# Designing a minibinder for a putative pre-16S rRNA nuclease

How does a small protein hold on to a surface that is partly oily and partly charged? Nonpolar side chains gain from being covered, while charged ones resist losing their water unless they find a partner. This site, on a putative pre-16S rRNA nuclease from Nevskiaceae, mixes the two across helices, strands and a loop.

The target sequence is: MPGTCLAFDYGLRRIGVAVGSGATGQARALTTLHHTGTPDWRAITVLVAEWQPEVCIVGLPLNEDGTEQAMSQAARAFAGQLEQRLGQTVHLCDERFSSRTADDEIRKARASGRRPRKTRKGDRDGMAACVILEQFLRTELAVQHALNPSGS

The starting binder, a helical protein of 66 residues, is: PPPTRVEQFLGIDMAKRIGRLLMKELSLKQATKALSKIMIDVYGFSPEEVKRDKKDIKKFLKQYEQ

Computed backbone of the complex, before any changes:
């Protein structure tokens, strides 16, 4: 499992940022970065220096059929700049299926008496990044369990 | 070549990562079972969808066979 991770939900005017850990499998909204066409690389550099993530995750907004759209190419370009500028290991994570899983998790949490993760409007931008990061961490955990099933 | 159904569903980037990690350590049979379970448990696929797509799952994983 990776240690500290940062996830980015890249948009044309805003970038949602979430932080999480492979140790807990949990993610939380961290901040929203604003820009007018060029990401605020100074702010991103500060975040990376502060959190020292082992990996970064960038959401990949695909069409329903898995084909790319203009925002997909923008997300890939952003991921490339994270690698080039900051030397980060970056993984792209498909946003399409996080919605299916998120709805199921909300239903399960309500049935069990646990609170859903999404709580406030002010967290909306970081929430998308949080969902992306949780999907990545759940995938990594499932792969690790497949490779080492006796560990529990 | 065109993306497999697995690559279409999970996205090329995550599918590639999963395939590489599984096939590094598992046999094709073991990896097929593991990826099928991941698709159901993590990605919300039904057992019927995975059973229907089993040939595509094996074809995808075979790309990463050691």

Every structure and binding effect described here is a computational prediction, and none is a measurement. Each variant is built from and compared with the template, meaning the best design so far. Changes are always in the binder, and the residues they contact belong to the target.

## Around the rim of the interface

Suppose D41E and Y43I are introduced in the binder's third helix. D41 makes a backbone hydrogen bond with target R138, while Y43 lies against F97, Q135 and T139 and hydrogen-bonds to T139. What happens to binding?

It is predicted to weaken, so the template stays. E41 finds no lasting partner, and I43 reaches only F97. Isoleucine is shorter than tyrosine and has no hydroxyl, a plausible cost, though either change could be responsible.

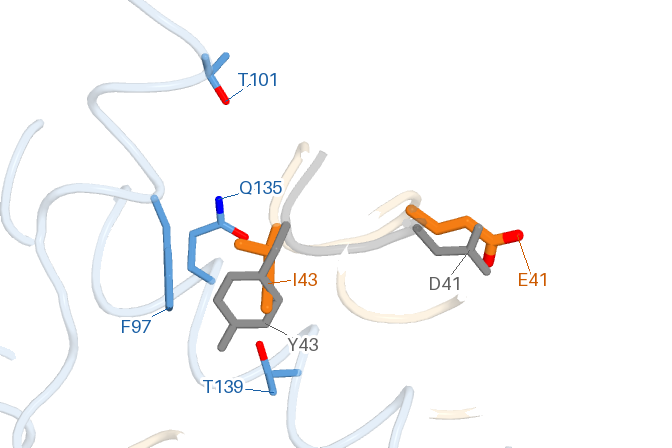
Y43I and D41E near target F97, T101, Q135 and T139, with old side chains gray, new ones orange and target residues blue. Only one of the repeated predictions is pictured each time, with dashes for its possible hydrogen bonds; the text follows the consensus of the predictions, so the two can differ.

Q8, in the first helix, has a backbone hydrogen bond with target R96. R17, in the second, rests on H91 and forms a salt bridge with E140. How do Q8I and R17Q alter the interaction?

It is greatly diminished in the prediction. I8 keeps the backbone bond, and Q17 still lies on H91, hydrogen-bonding to it and to E140. Neutral hydrogen bonds may be a poor exchange for a charge pair, although Q8I may contribute too.

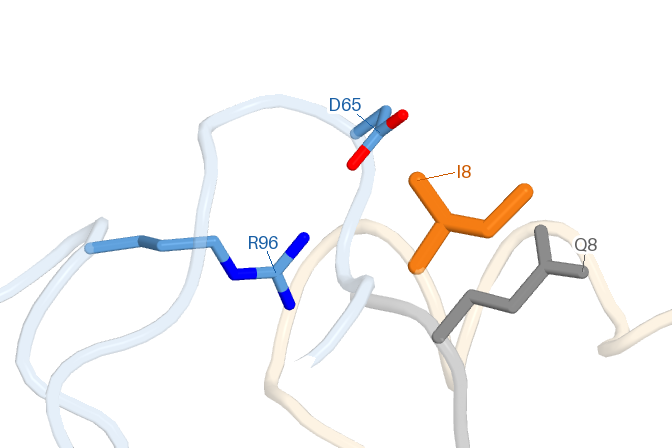
Q8I beside target D65 and R96.

L26, in the loop after the second helix, covers target L147, and F45, in a later loop, grazes R100. Does L26N with F45M make a stronger or weaker binder than the template?

Weaker, by prediction. N26 only brushes A146 and L147, M45 has no consistent contact, and the binder's E25 also leaves L147. A polar amide is probably a poor cover for this nonpolar patch.

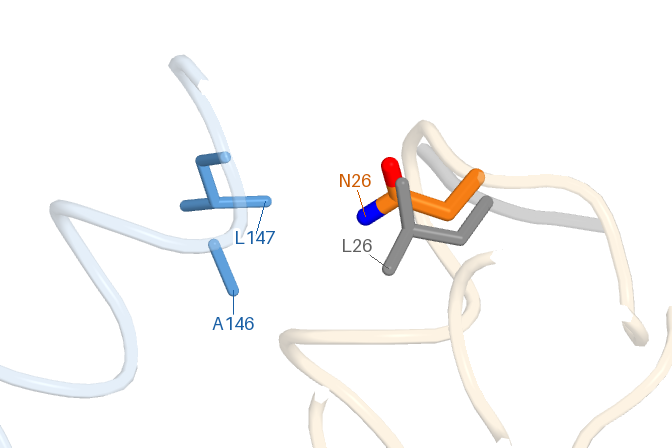
L26N beside target A146 and L147.

Q8 and F9 both make backbone hydrogen bonds with target R96, and the F9 ring also meets F97. Would Q8A with F9E be a step backward?

No, the predicted result is more like standing still, and the template is kept. A8 preserves its backbone bond, while E9 has no steady partner. Apparently neither original side chain is indispensable here.

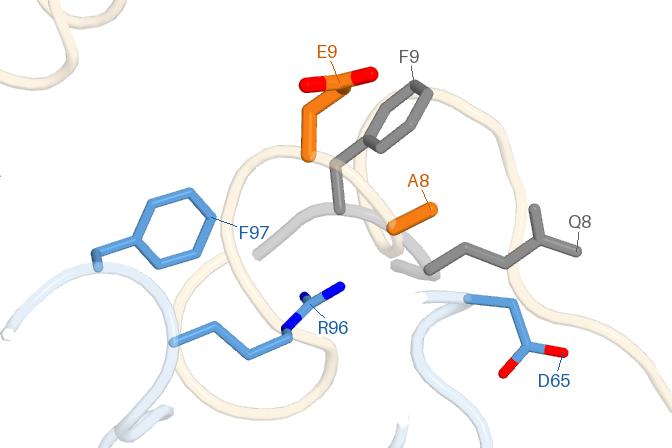
Q8A and F9E near target D65, R96 and F97.

## The third helix and its neighbours

F9 lies by target R96 and F97, and I38, in the third helix, fits against A142 and V143. Is binding enhanced by F9Y with I38W?

No, it is predicted to be severely diminished, and the binder has no reliable placement. There are thus no new contacts to interpret. Tryptophan may be too bulky for the isoleucine's space, but the added hydroxyl at position 9 cannot be cleared of blame.

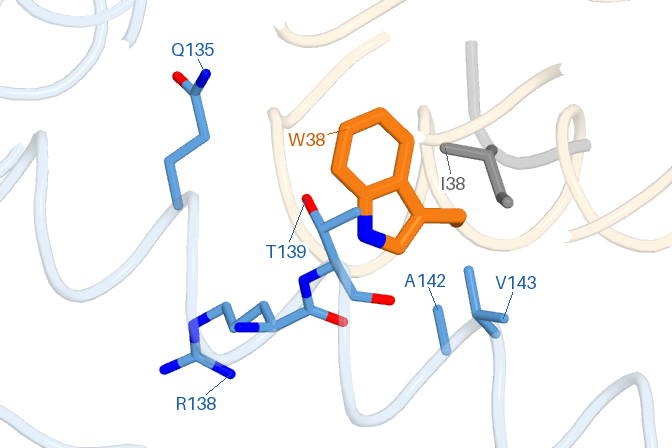
I38W among target Q135, R138, T139, A142 and V143.

D13, in the second helix, pairs with target R76 and touches L92, while Y43 spans F97, Q135 and T139. What if they undergo D13E and Y43M?

Binding is expected to weaken. E13 keeps the salt bridge and L92 and also reaches L60, but M43 merely skims Q135, and the binder's M14 loses C93. Losing the tyrosine looks the likelier cause, since a flexible thioether supplies neither its flat ring nor its hydroxyl.

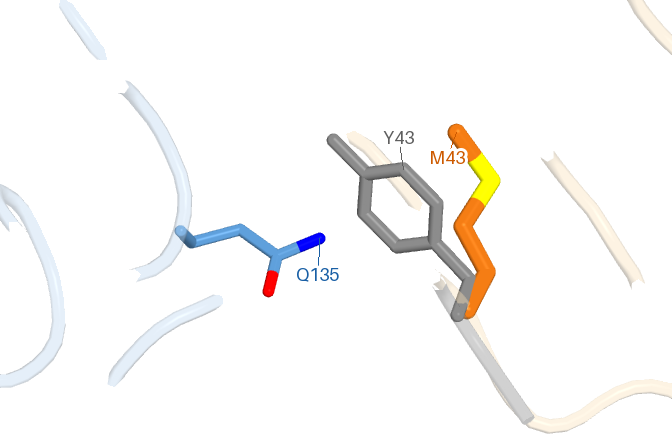
Y43M beside target Q135, with the old binder laid onto the new pose.

Next to Y43 and its hold on target F97, Q135 and T139 comes the loop residue G44, which just reaches R100. How do Y43Q and G44Q together affect the interaction?

The prediction is a steep decline. Q43 hydrogen-bonds to Q135 but gives up the ring's packing, and Q44 only grazes K108. A polar contact alone seems insufficient at 43, and replacing glycine may also strain the loop.

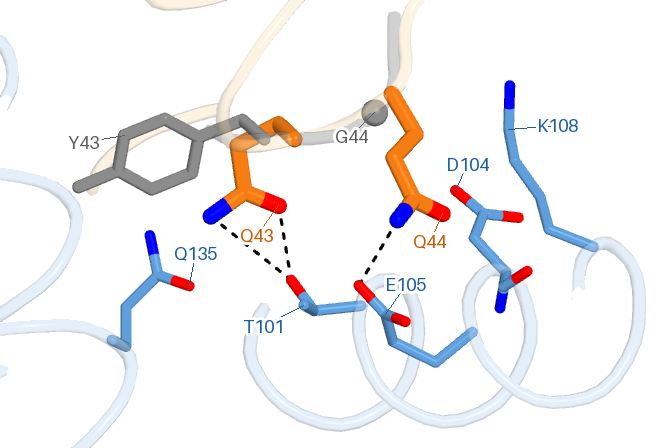
Y43Q and G44Q near target T101, D104, E105, K108 and Q135, with the old binder laid onto the new pose.

Now take L26R, replacing the leucine on target L147, with Y43W, replacing the tyrosine bonded to T139. Is this variant stronger or weaker?

It is predicted to be much weaker, with no trustworthy bound arrangement. Arginine brings charge to a nonpolar patch, and tryptophan is broader than tyrosine and lacks its hydroxyl. Either might disrupt the fit.

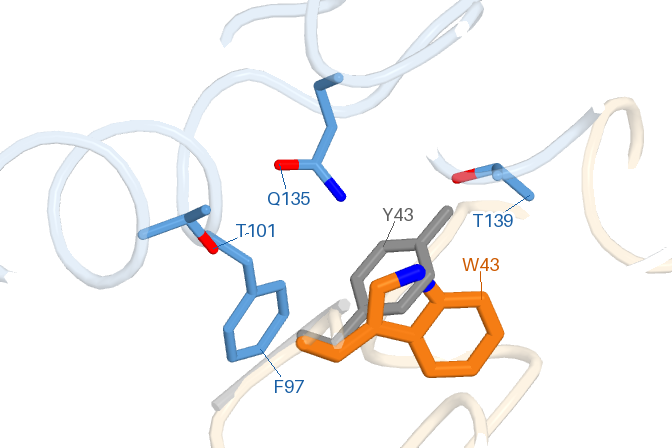
Y43W near target F97, T101, Q135 and T139, with the variant laid onto the earlier design's pose.

## The second helix

M14 nestles among target C93, F136 and T139, and L21 rests on V143. Would M14N with L21F set the binder back?

Yes, predicted binding worsens drastically, and no dependable pose emerges. Asparagine would put a short polar group in largely nonpolar surroundings, a likely penalty, though the rigid ring at 21 could add to it.

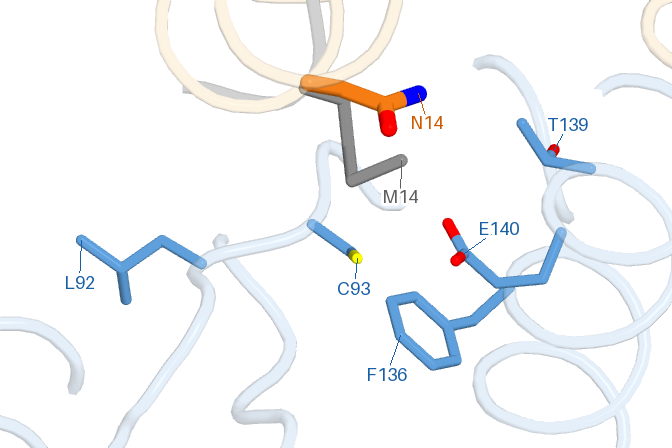
M14N among target L92, C93, F136, T139 and E140.

R17 engages target H91 and E140, whereas L22 only skirts V143, A146 and L147. Do R17G and L22K enhance binding?

No, the modelled binding is far poorer, and the binder shifts. G17 has no stable contact, and K22 just brushes V143 and L147. The binder's I12 moves onto D94 and F97, while Q8 loses its backbone bond to R96, D13 leaves L92 and M14 leaves C93. Glycine removes a side chain and tends to loosen helices, which could explain such widespread effects.

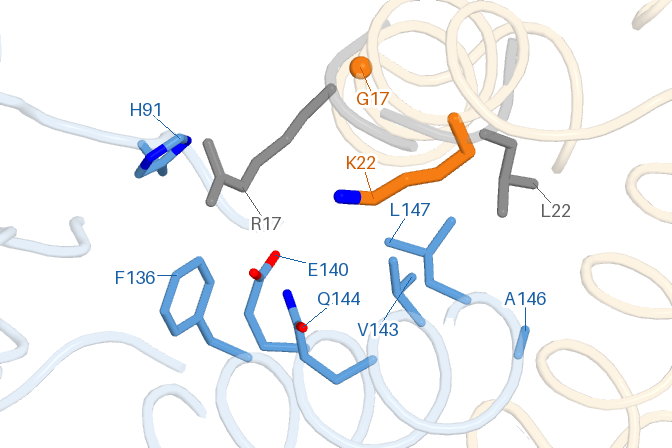
L22K and R17G near target H91, F136, E140, V143, Q144, A146 and L147.

Suppose R17E replaces the partner of target H91 and E140, and L26Y replaces the leucine over L147. What becomes of binding?

It is expected to fall sharply, and the complex cannot be modelled with confidence. E17 would face E140 with a like charge, so repulsion is a reasonable suspect, but the larger residue at 26 may matter as well.

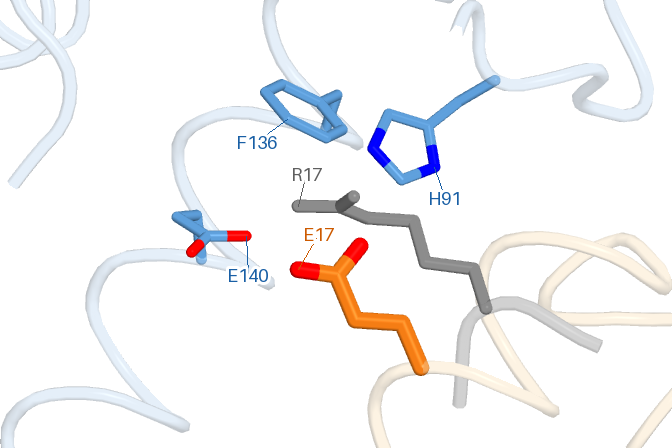
R17E beside target H91, F136 and E140.

R17, against target H91 and E140, sits one helical turn from L21, against V143. How do R17Y and L21R alter the interaction?

It is enhanced in the prediction, and this variant becomes the template. Y17 lies against H91 and F136 and hydrogen-bonds to E140. R21 takes over the salt bridge with E140 while still covering V143. The changes appear complementary: the ring adds packing, and the arginine supplies the charge from a new position.

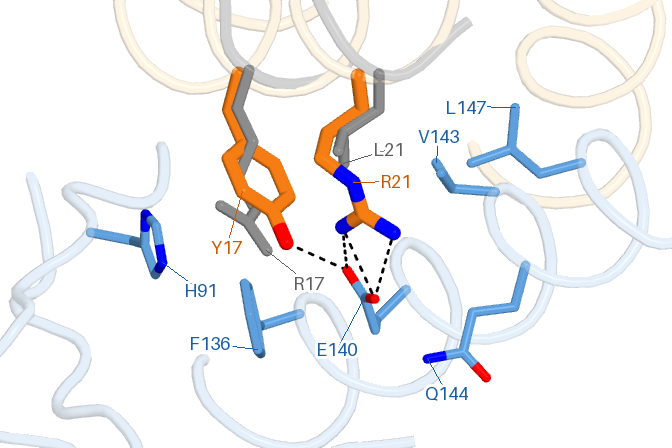
R17Y and L21R near target H91, F136, E140, V143, Q144 and L147.

## The first helix and contacts across the site

In this template Q8 still has its backbone bond with target R96, and L26 still covers L147. Does Q8R with L26Y give a stronger or weaker binder?

Much weaker, as computed. Yet R8 keeps the backbone bond, Y26 lies against A146 and L147 and hydrogen-bonds to the A146 backbone, and the binder's L22 settles onto L147. These contacts do not explain the loss.

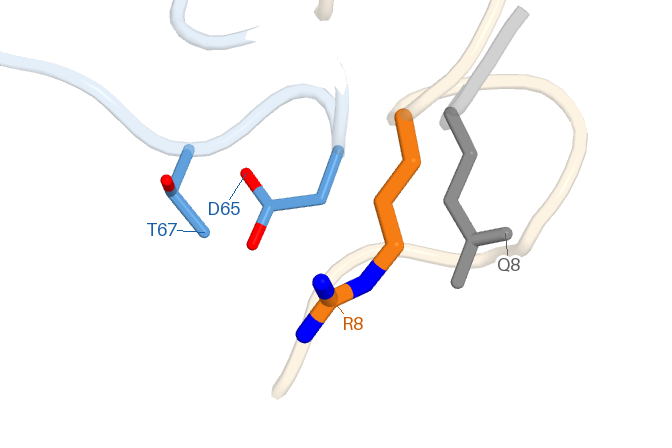
Q8R beside target D65 and T67.

L10, in the first helix, lightly touches target D94 and R96, while R21 holds E140 and V143. Would L10K with R21Y be a step backward?

Yes, predicted binding worsens. K10 has no steady partner, and Y21 only skims V143 and L147. The binder's I12 gains D94 and F97, and Q8 trades its backbone bond for a different hydrogen bond to R96. With tyrosine at both 17 and 21, E140 has lost its salt bridge, which probably contributes.

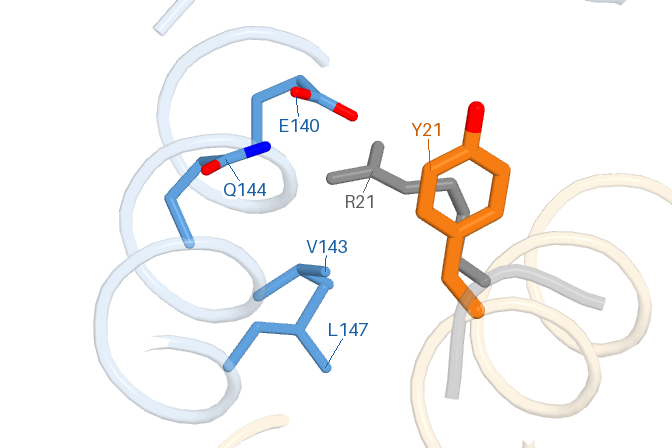
R21Y near target E140, V143, Q144 and L147.

D13 meets target R76 and L92, and in this template Y43 lies on Q135 and hydrogen-bonds to T139. Is binding enhanced by D13E with Y43R?

No, it is predicted to diminish. E13 keeps the salt bridge and L92 and lies more closely along R76. R43 reaches F97 and Q135 but lacks the bond to T139. That loss again suggests a role for the tyrosine, although D13E is never tried alone.

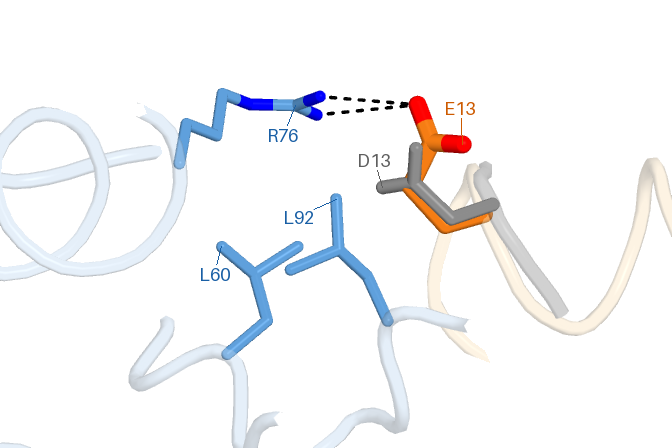
D13E near target L60, R76 and L92.

P3, in the opening loop, has no regular target contact, and F9 now makes only its backbone bond with R96. What happens if P3L and F9L are introduced?

Binding is predicted to improve, and both changes pass into the template. L3 lies against G66 and T67 in a target loop, L9 keeps the backbone bond, and the binder's F45 comes onto F97. Leucine at 3 plausibly extends the interface, while the smaller residue at 9 may let F45 settle. Their shares cannot be separated.

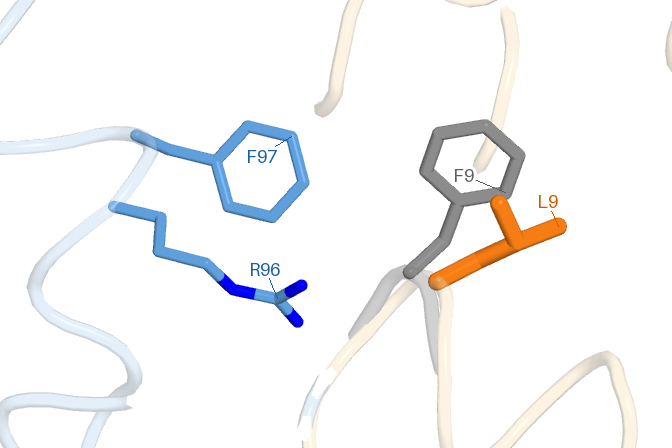
F9L beside target R96 and F97.

L9 holds the backbone bond with target R96, and Y17 contacts H91, F136 and E140. How do L9A and Y17I alter the interaction?

It is greatly diminished in the prediction, so the template stands. A9 only grazes D94 and R96, I17 retains just H91, and the binder's Y43 and F45 both lose F97. Isoleucine can neither match the ring's reach nor hydrogen-bond to E140, which likely matters, though L9A may share the cost.

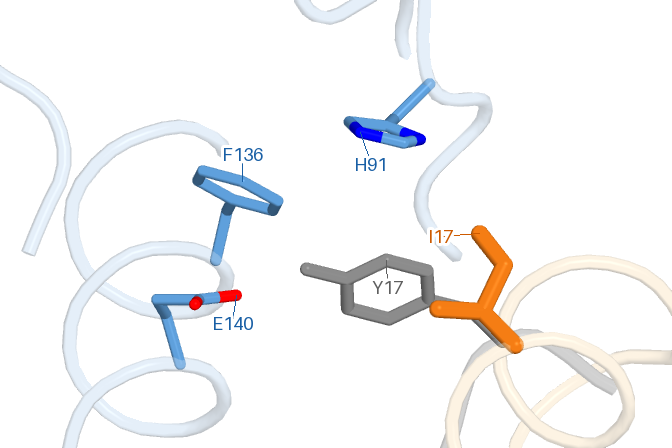
Y17I beside target H91, F136 and E140.

## The interface as a whole

The best design carries P3L, F9L, R17Y and L21R. It is predicted to bind far better than the starting binder, with a confidently modelled interface.

Its sequence is: PPLTRVEQLLGIDMAKYIGRRLMKELSLKQATKALSKIMIDVYGFSPEEVKRDKKDIKKFLKQYEQ

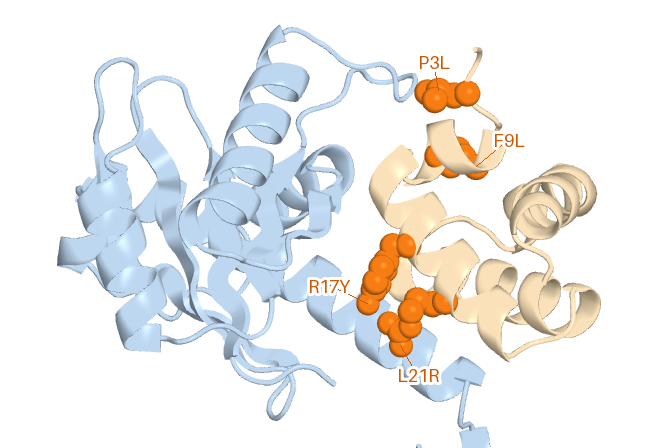
The final complex, with the target pale blue, the binder pale orange and side chains that differ from the start as orange spheres.

What does this target want? The predictions favor a second helix with nonpolar M14 and I18 against the target surface from C93 to V143, Y17 across H91 and F136, and R21 balancing E140. D13 supplies an acid for target R76, though it also sits near the like-charged E68.

Around that helix, they favor compact nonpolar side chains at 26, over target L147, and at 38, against A142 and V143. Tyrosine at 43 combines packing on F97 with a hydrogen bond to T139, and every variant replacing it fares worse. Leucines at 3 and 9 are favored as a pair, with positions 8 and 9 meeting R96 through backbone hydrogen bonds.

The predictions argue against leaving target E140 without a positive partner, putting an acid or glycine at 17, introducing polar groups at 14 or 26, and crowding 38 or 43 with tryptophan. Because every variant pairs two changes, each of these preferences remains an inference.